Side-chain changes in an antibody Fv modelled against a Pseudomonas SnoaL-like protein

The target was a SnoaL-like domain-containing protein from Pseudomonas, and the sequence used may represent a single domain of it. Its site combined helix, strand and loop surfaces, with exposed hydrophobic side chains flanked by charged ones. All structures and outcomes described here were computed, so every gain or loss in binding is a prediction and not a measurement.

Target sequence: MLIADKIALQELNYLYAQYIDFHQVDEWVALFSEDAVLDERPLGFGVHEGRVAIRAYAEMLAASVLHAAHLVPNILVAGVGSDEATGSVLALVEAVTRDQCRMRYQISYEDSYVRQDGEWLFRKRVVRSTVPPEIMRAGSIC

Starting Fv: VH: EVQLQQSGPELVKPGASVKISCKTSGYTSLNYKIYWVKQSLGKSLEWIGGNLVIFNYPTYKQFFKGKATLTVDKSSSTAYMELRSLTSEDSAVYYCARFKHWQDDQEYFWGQGTSVTVSS VL: DIVMTQSQKFMSTSVGDRVSVTCKSSQNVRDILAWYQQKPGQSPKALIYSASNRHSGVPDHFTGSGSGTDFTLTISNVQSADLAEYFCQQEYTSVWTFGGGTKLEIK

Antibody residues are prefixed HC (heavy chain) or LC (light chain) and numbered sequentially along each chain; unprefixed residues belong to the target. In the starting model, the HC CDR-H2 loop covered a hydrophobic patch around F45, M60 and M103, CDR-H1 hydrogen-bonded to L43, G44 and Y105, and CDR-L3 lay against R41 and E49. Each candidate was built from and compared with the current lead, initially this starting Fv.

The first candidate, HC Y57M, was predicted to destabilize the complex severely. The CDR-H2 tyrosine had packed against target M60, whereas the methionine variant could not be placed on the target with confidence. A flexible chain may be a poor substitute for a flat ring at this spot.

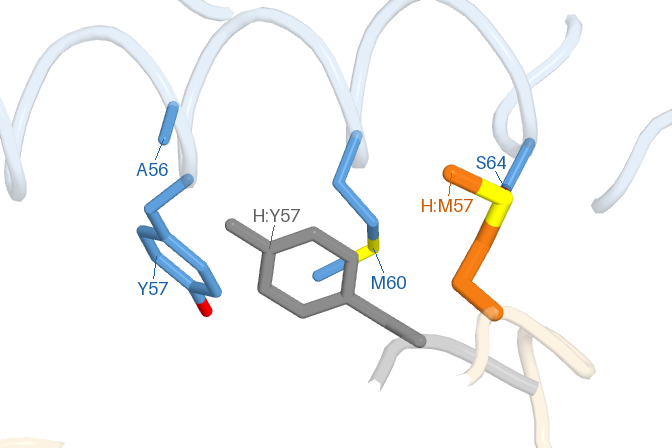
HC Y57M near target Y57, M60 and S64, with the old side chain in gray, the new one in orange and target residues in blue. Throughout, dashed lines are the polar contacts of just the one model drawn; the description keeps to bonds found in a majority of the models.

HC I54V with HC F55L was predicted to bind far worse. HC I54 had touched F45, M103 and I135, while HC F55 lay among F45, M60, L61, S64, V65, T97 and M103. No reliable binding mode emerged. Shrinking both side chains may have underfilled the patch, although their effects were not separated.

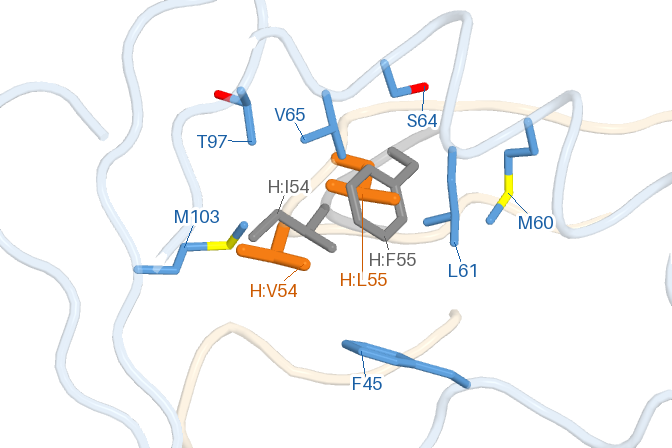
HC I54V and HC F55L with target F45, M60, L61, V65 and M103.

Combining HC K33Y, HC L52K and LC Y92W was expected to hurt greatly. In the current lead, HC K33 and LC Y92 formed backbone hydrogen bonds to G44 and R41, respectively, and HC L52 rested on F45. The variant's placement was uncertain. A charge beside F45 could be costly, but either new aromatic ring might also have contributed.

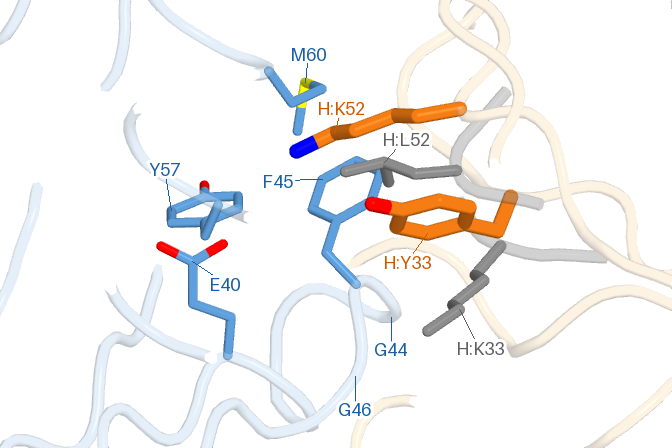
HC L52K and HC K33Y near target G44, F45, Y57 and M60.

HC Y32G was predicted to stabilize the complex and became the current lead. The CDR-H1 tyrosine had only grazed G44, and the glycine lightly touched G44 and F45, while HC N31 and HC I54 lost their packing on F45. These contacts do not explain the gain; glycine may have let the loop settle more easily against the target backbone.

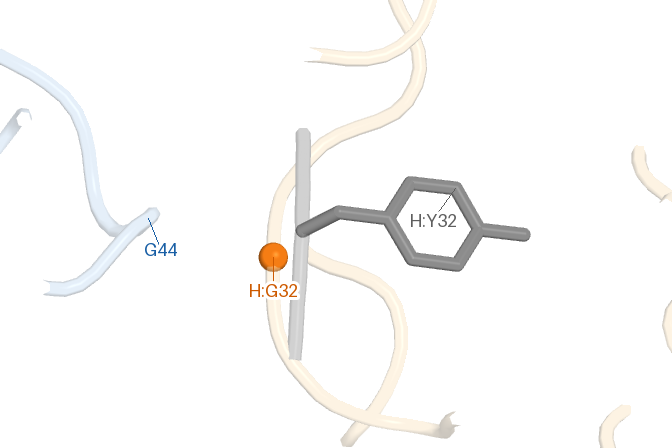
HC Y32G beside target G44.

On this background, HC F55W was predicted to bind much worse. The phenylalanine had been surrounded by M60, L61, S64, V65, T97 and M103, and with tryptophan no dependable complex was obtained. The larger indole may have suited this enclosed space poorly.

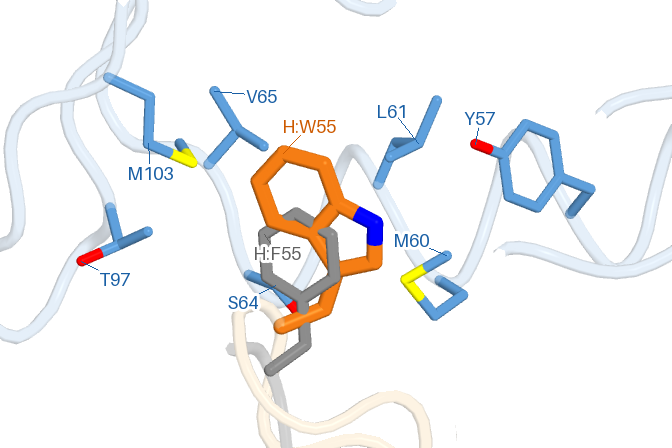
HC F55W among target M60, L61, S64, V65, T97 and M103.

The HC N31I candidate was expected to hurt binding. Isoleucine preserved the packing on P133 and I135 but could not reproduce the asparagine's hydrogen bonds to Y105 and the L43 backbone. HC F99 gained a contact with P42, which apparently did not compensate for the lost polar interactions.

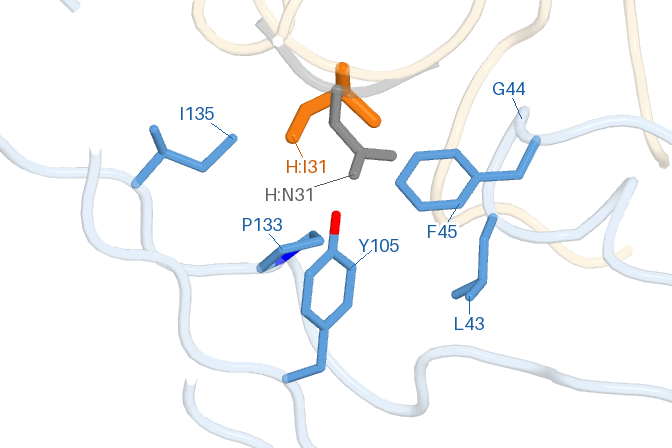
HC N31I with target L43, Y105, P133 and I135.

For HC K33P, a large destabilization was predicted. The lysine had packed on F45 and shared a main-chain hydrogen bond with G44, but the proline variant had no well-defined position on the target. Proline lacks an amide hydrogen and restricts the backbone, either of which could disturb that pairing.

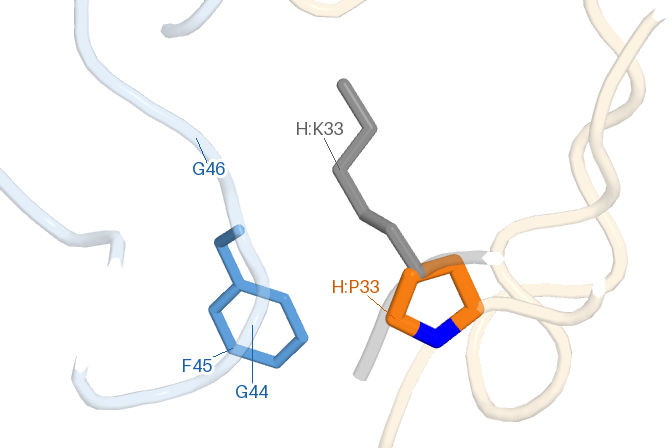
HC K33P beside target G44, F45 and G46.

Pairing HC N31I with HC F55W gave a candidate predicted to bind far worse, and it could not be positioned reliably. It removed the amide that bonded to L43 and Y105 and enlarged the ring near M60 and M103. Each change had been unfavorable alone, and neither rescued the other.

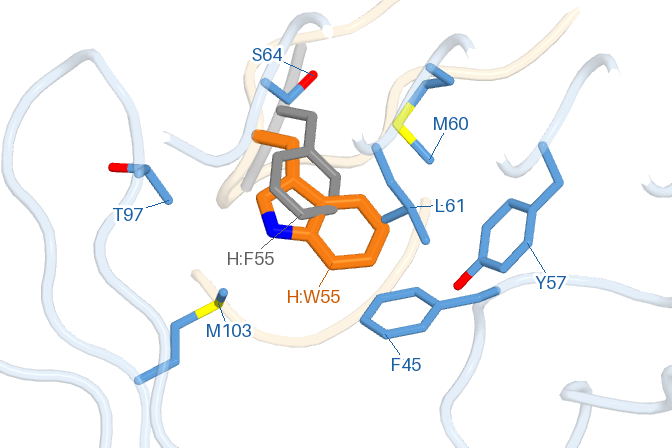
HC F55W, from the two-change candidate, near target F45, M60, L61 and M103.

HC S29A together with HC N31I and HC F55W was expected to hurt severely. The serine had made no persistent target contact, and again no trustworthy complex resulted. The other two changes were probably sufficient to account for this, leaving the effect of alanine unknown.

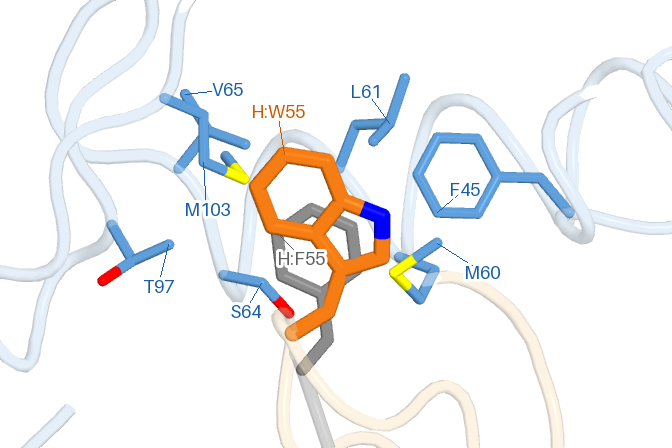
HC F55W, from the three-change candidate, near target F45, M60, V65 and M103.

HC W102Q with LC Y92N was predicted to bind better, and both were carried forward. The CDR-H3 tryptophan had lain along S129, T130, V131 and P132; glutamine made no lasting contact, although neighboring HC H101 now packed on P132. LC N92 brushed R41 and E49, as the tyrosine had, and also V47. Meanwhile LC S94 lost its backbone hydrogen bond to E49, and LC R30 approached the like-charged R41. The contacts offer no clear reason for the improvement, and neither change can be credited alone.

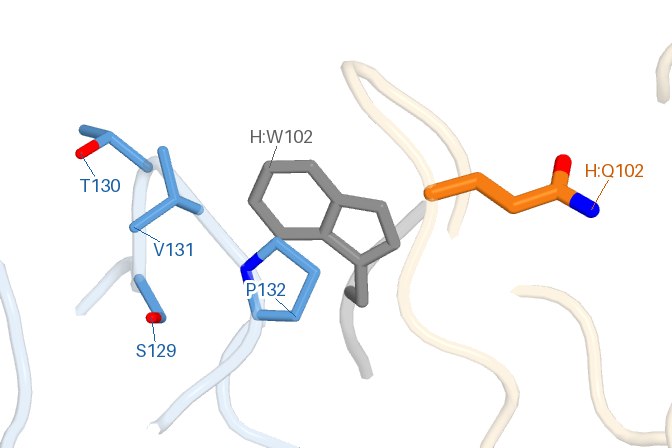
HC W102Q beside target S129, T130, V131 and P132.

The combination of HC N31I, HC G32P and HC Y35F was predicted to destabilize the complex greatly. HC N31 had bonded to L43 and Y105, HC G32 had skimmed L43, G44 and F45, and HC Y35 had no regular target partner. The model gave no credible placement. A stiffer CDR-H1 may have compounded the loss of the amide.

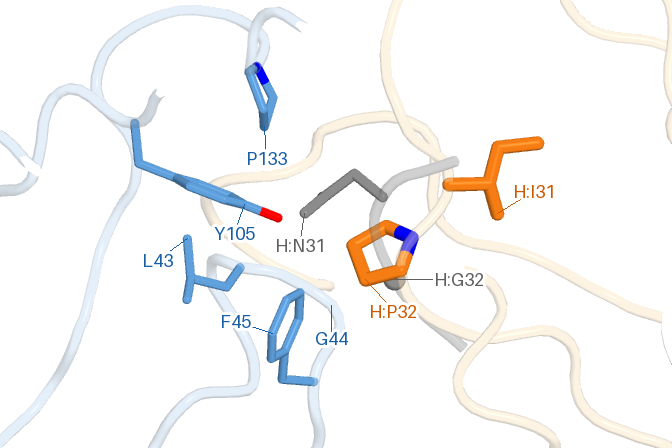
HC N31I and HC G32P, laid onto the earlier design's pose, near target L43, G44, F45 and Y105.

HC S29W, HC L30Q and HC L52Y together were expected to help, and this candidate became the current lead. Where serine had only grazed I135, tryptophan packed on S129, V131, P132 and P133. HC Y52 retained the leucine's contact with F45 and also reached target Y57 and M60, whereas HC Q30 gave up the packing on I135 and C142. The Fv shifted, bringing HC N31 onto I135, HC I54 onto F45 and HC Y57 onto A63, while contacts of HC N31 with P133, HC F99 with G44 and HC H101 with P132 disappeared. Broader aromatic coverage plausibly contributed, but no change was isolated.

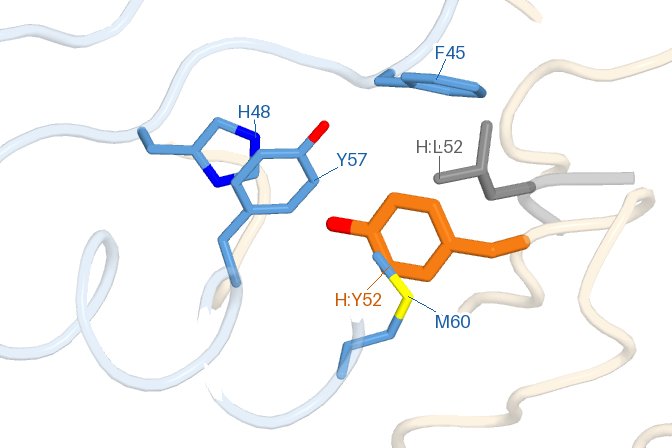
HC L52Y with target F45, H48, Y57 and M60.

Applied to this lead, HC N31I with HC F55W was predicted to bind much worse. Isoleucine packed on P133 and I135 but lost the bond to Y105, and tryptophan kept the phenylalanine's partners while adding F45. HC F99 gained G44 and LC T93 bonded to the V47 backbone, yet HC W29 came away from V131, P132 and P133. The extra local packing may thus have come at the expense of the fit of CDR-H1.

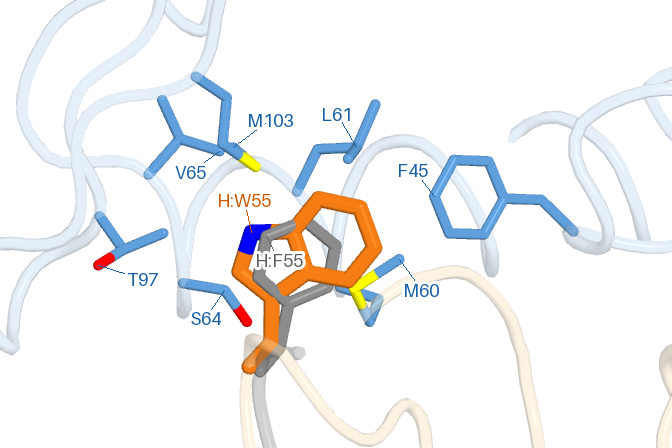
HC F55W among target F45, M60, L61, S64, V65, T97 and M103.

A large loss of stability was predicted for HC I54M, HC H101R and LC S50R combined. Methionine kept C101 but exchanged F45 for M103. HC H101 had packed on P42, L43 and G44 and bonded to the G44 backbone, whereas arginine scarcely reached P42. LC R50 replaced a hydrogen bond to R41 with positive charge near R41 and K124, which was probably repulsive. Also lost were the HC N31 bond to Y105, the LC N92 bond to E49 and LC I32 packing on V37. The damage could not be apportioned among the changes.

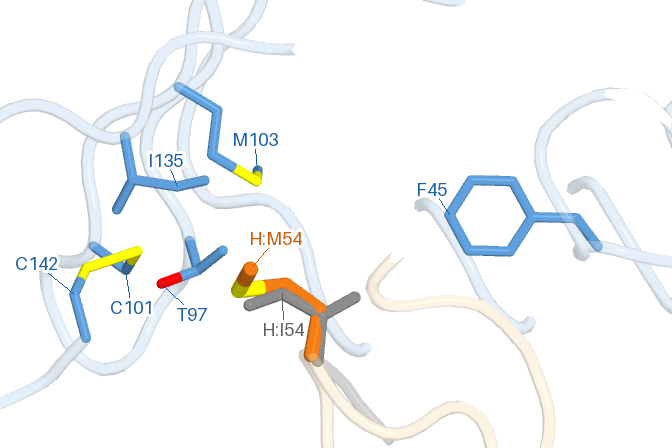
HC I54M near target F45, C101, M103 and I135.

HC Y52V with HC F55W was expected to hurt substantially. Valine still touched F45 and M60 but no longer reached target Y57, and tryptophan again added F45 to the phenylalanine's contacts. LC T93 gained a hydrogen bond to H48, while HC N31 lost I135. Trimming one CDR-H2 side chain apparently did not offset enlarging the other.

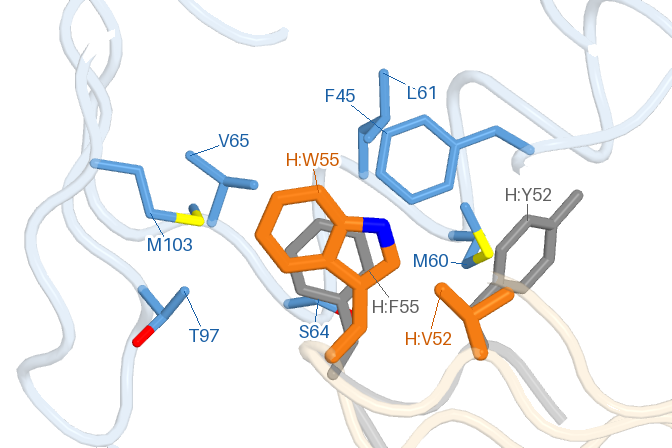
HC Y52V and HC F55W with target F45, M60, L61 and M103.

The best design overall therefore carried HC S29W, HC L30Q, HC Y32G, HC L52Y, HC W102Q and LC Y92N. It was predicted to bind far better than the starting Fv, and its interface was modelled with confidence.

Final Fv: VH: EVQLQQSGPELVKPGASVKISCKTSGYTWQNGKIYWVKQSLGKSLEWIGGNYVIFNYPTYKQFFKGKATLTVDKSSSTAYMELRSLTSEDSAVYYCARFKHQQDDQEYFWGQGTSVTVSS VL: DIVMTQSQKFMSTSVGDRVSVTCKSSQNVRDILAWYQQKPGQSPKALIYSASNRHSGVPDHFTGSGSGTDFTLTISNVQSADLAEYFCQQENTSVWTFGGGTKLEIK

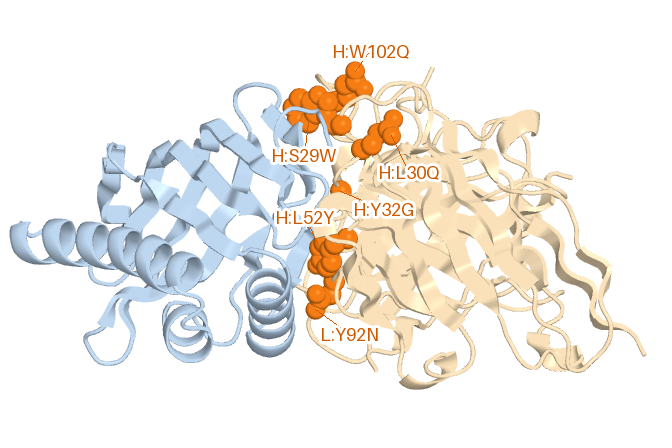
The whole final complex, with the target in pale blue, the Fv in pale orange and side chains that differ from the start as orange spheres.

Taken together, the predictions favored well-fitted aromatic and hydrophobic side chains over the target's nonpolar patch: phenylalanine at HC 55 among M60, L61, V65 and M103, tyrosine at HC 57 against M60 and, on evidence from combined changes, isoleucine at HC 54 and tyrosine at HC 52 on F45, with tryptophan at HC 29 along S129 and V131 to P133. Beside that patch they favored asparagine at HC 31 for Y105, glycine at HC 32, and an HC 33 backbone able to pair with G44, to which HC H101 also bonded. In the final model, R41 took a hydrogen bond from LC S50 and a salt bridge from LC E91, D35 and D99 paired with LC R30 and HC K74, and LC N92 and LC T93 bonded to the backbone at E49 and V47. The predictions argued against tryptophan at HC 55, methionine at HC 57, isoleucine at HC 31 and proline at HC 33 and, less directly, against smaller CDR-H2 side chains or added positive charge beside F45 or R41.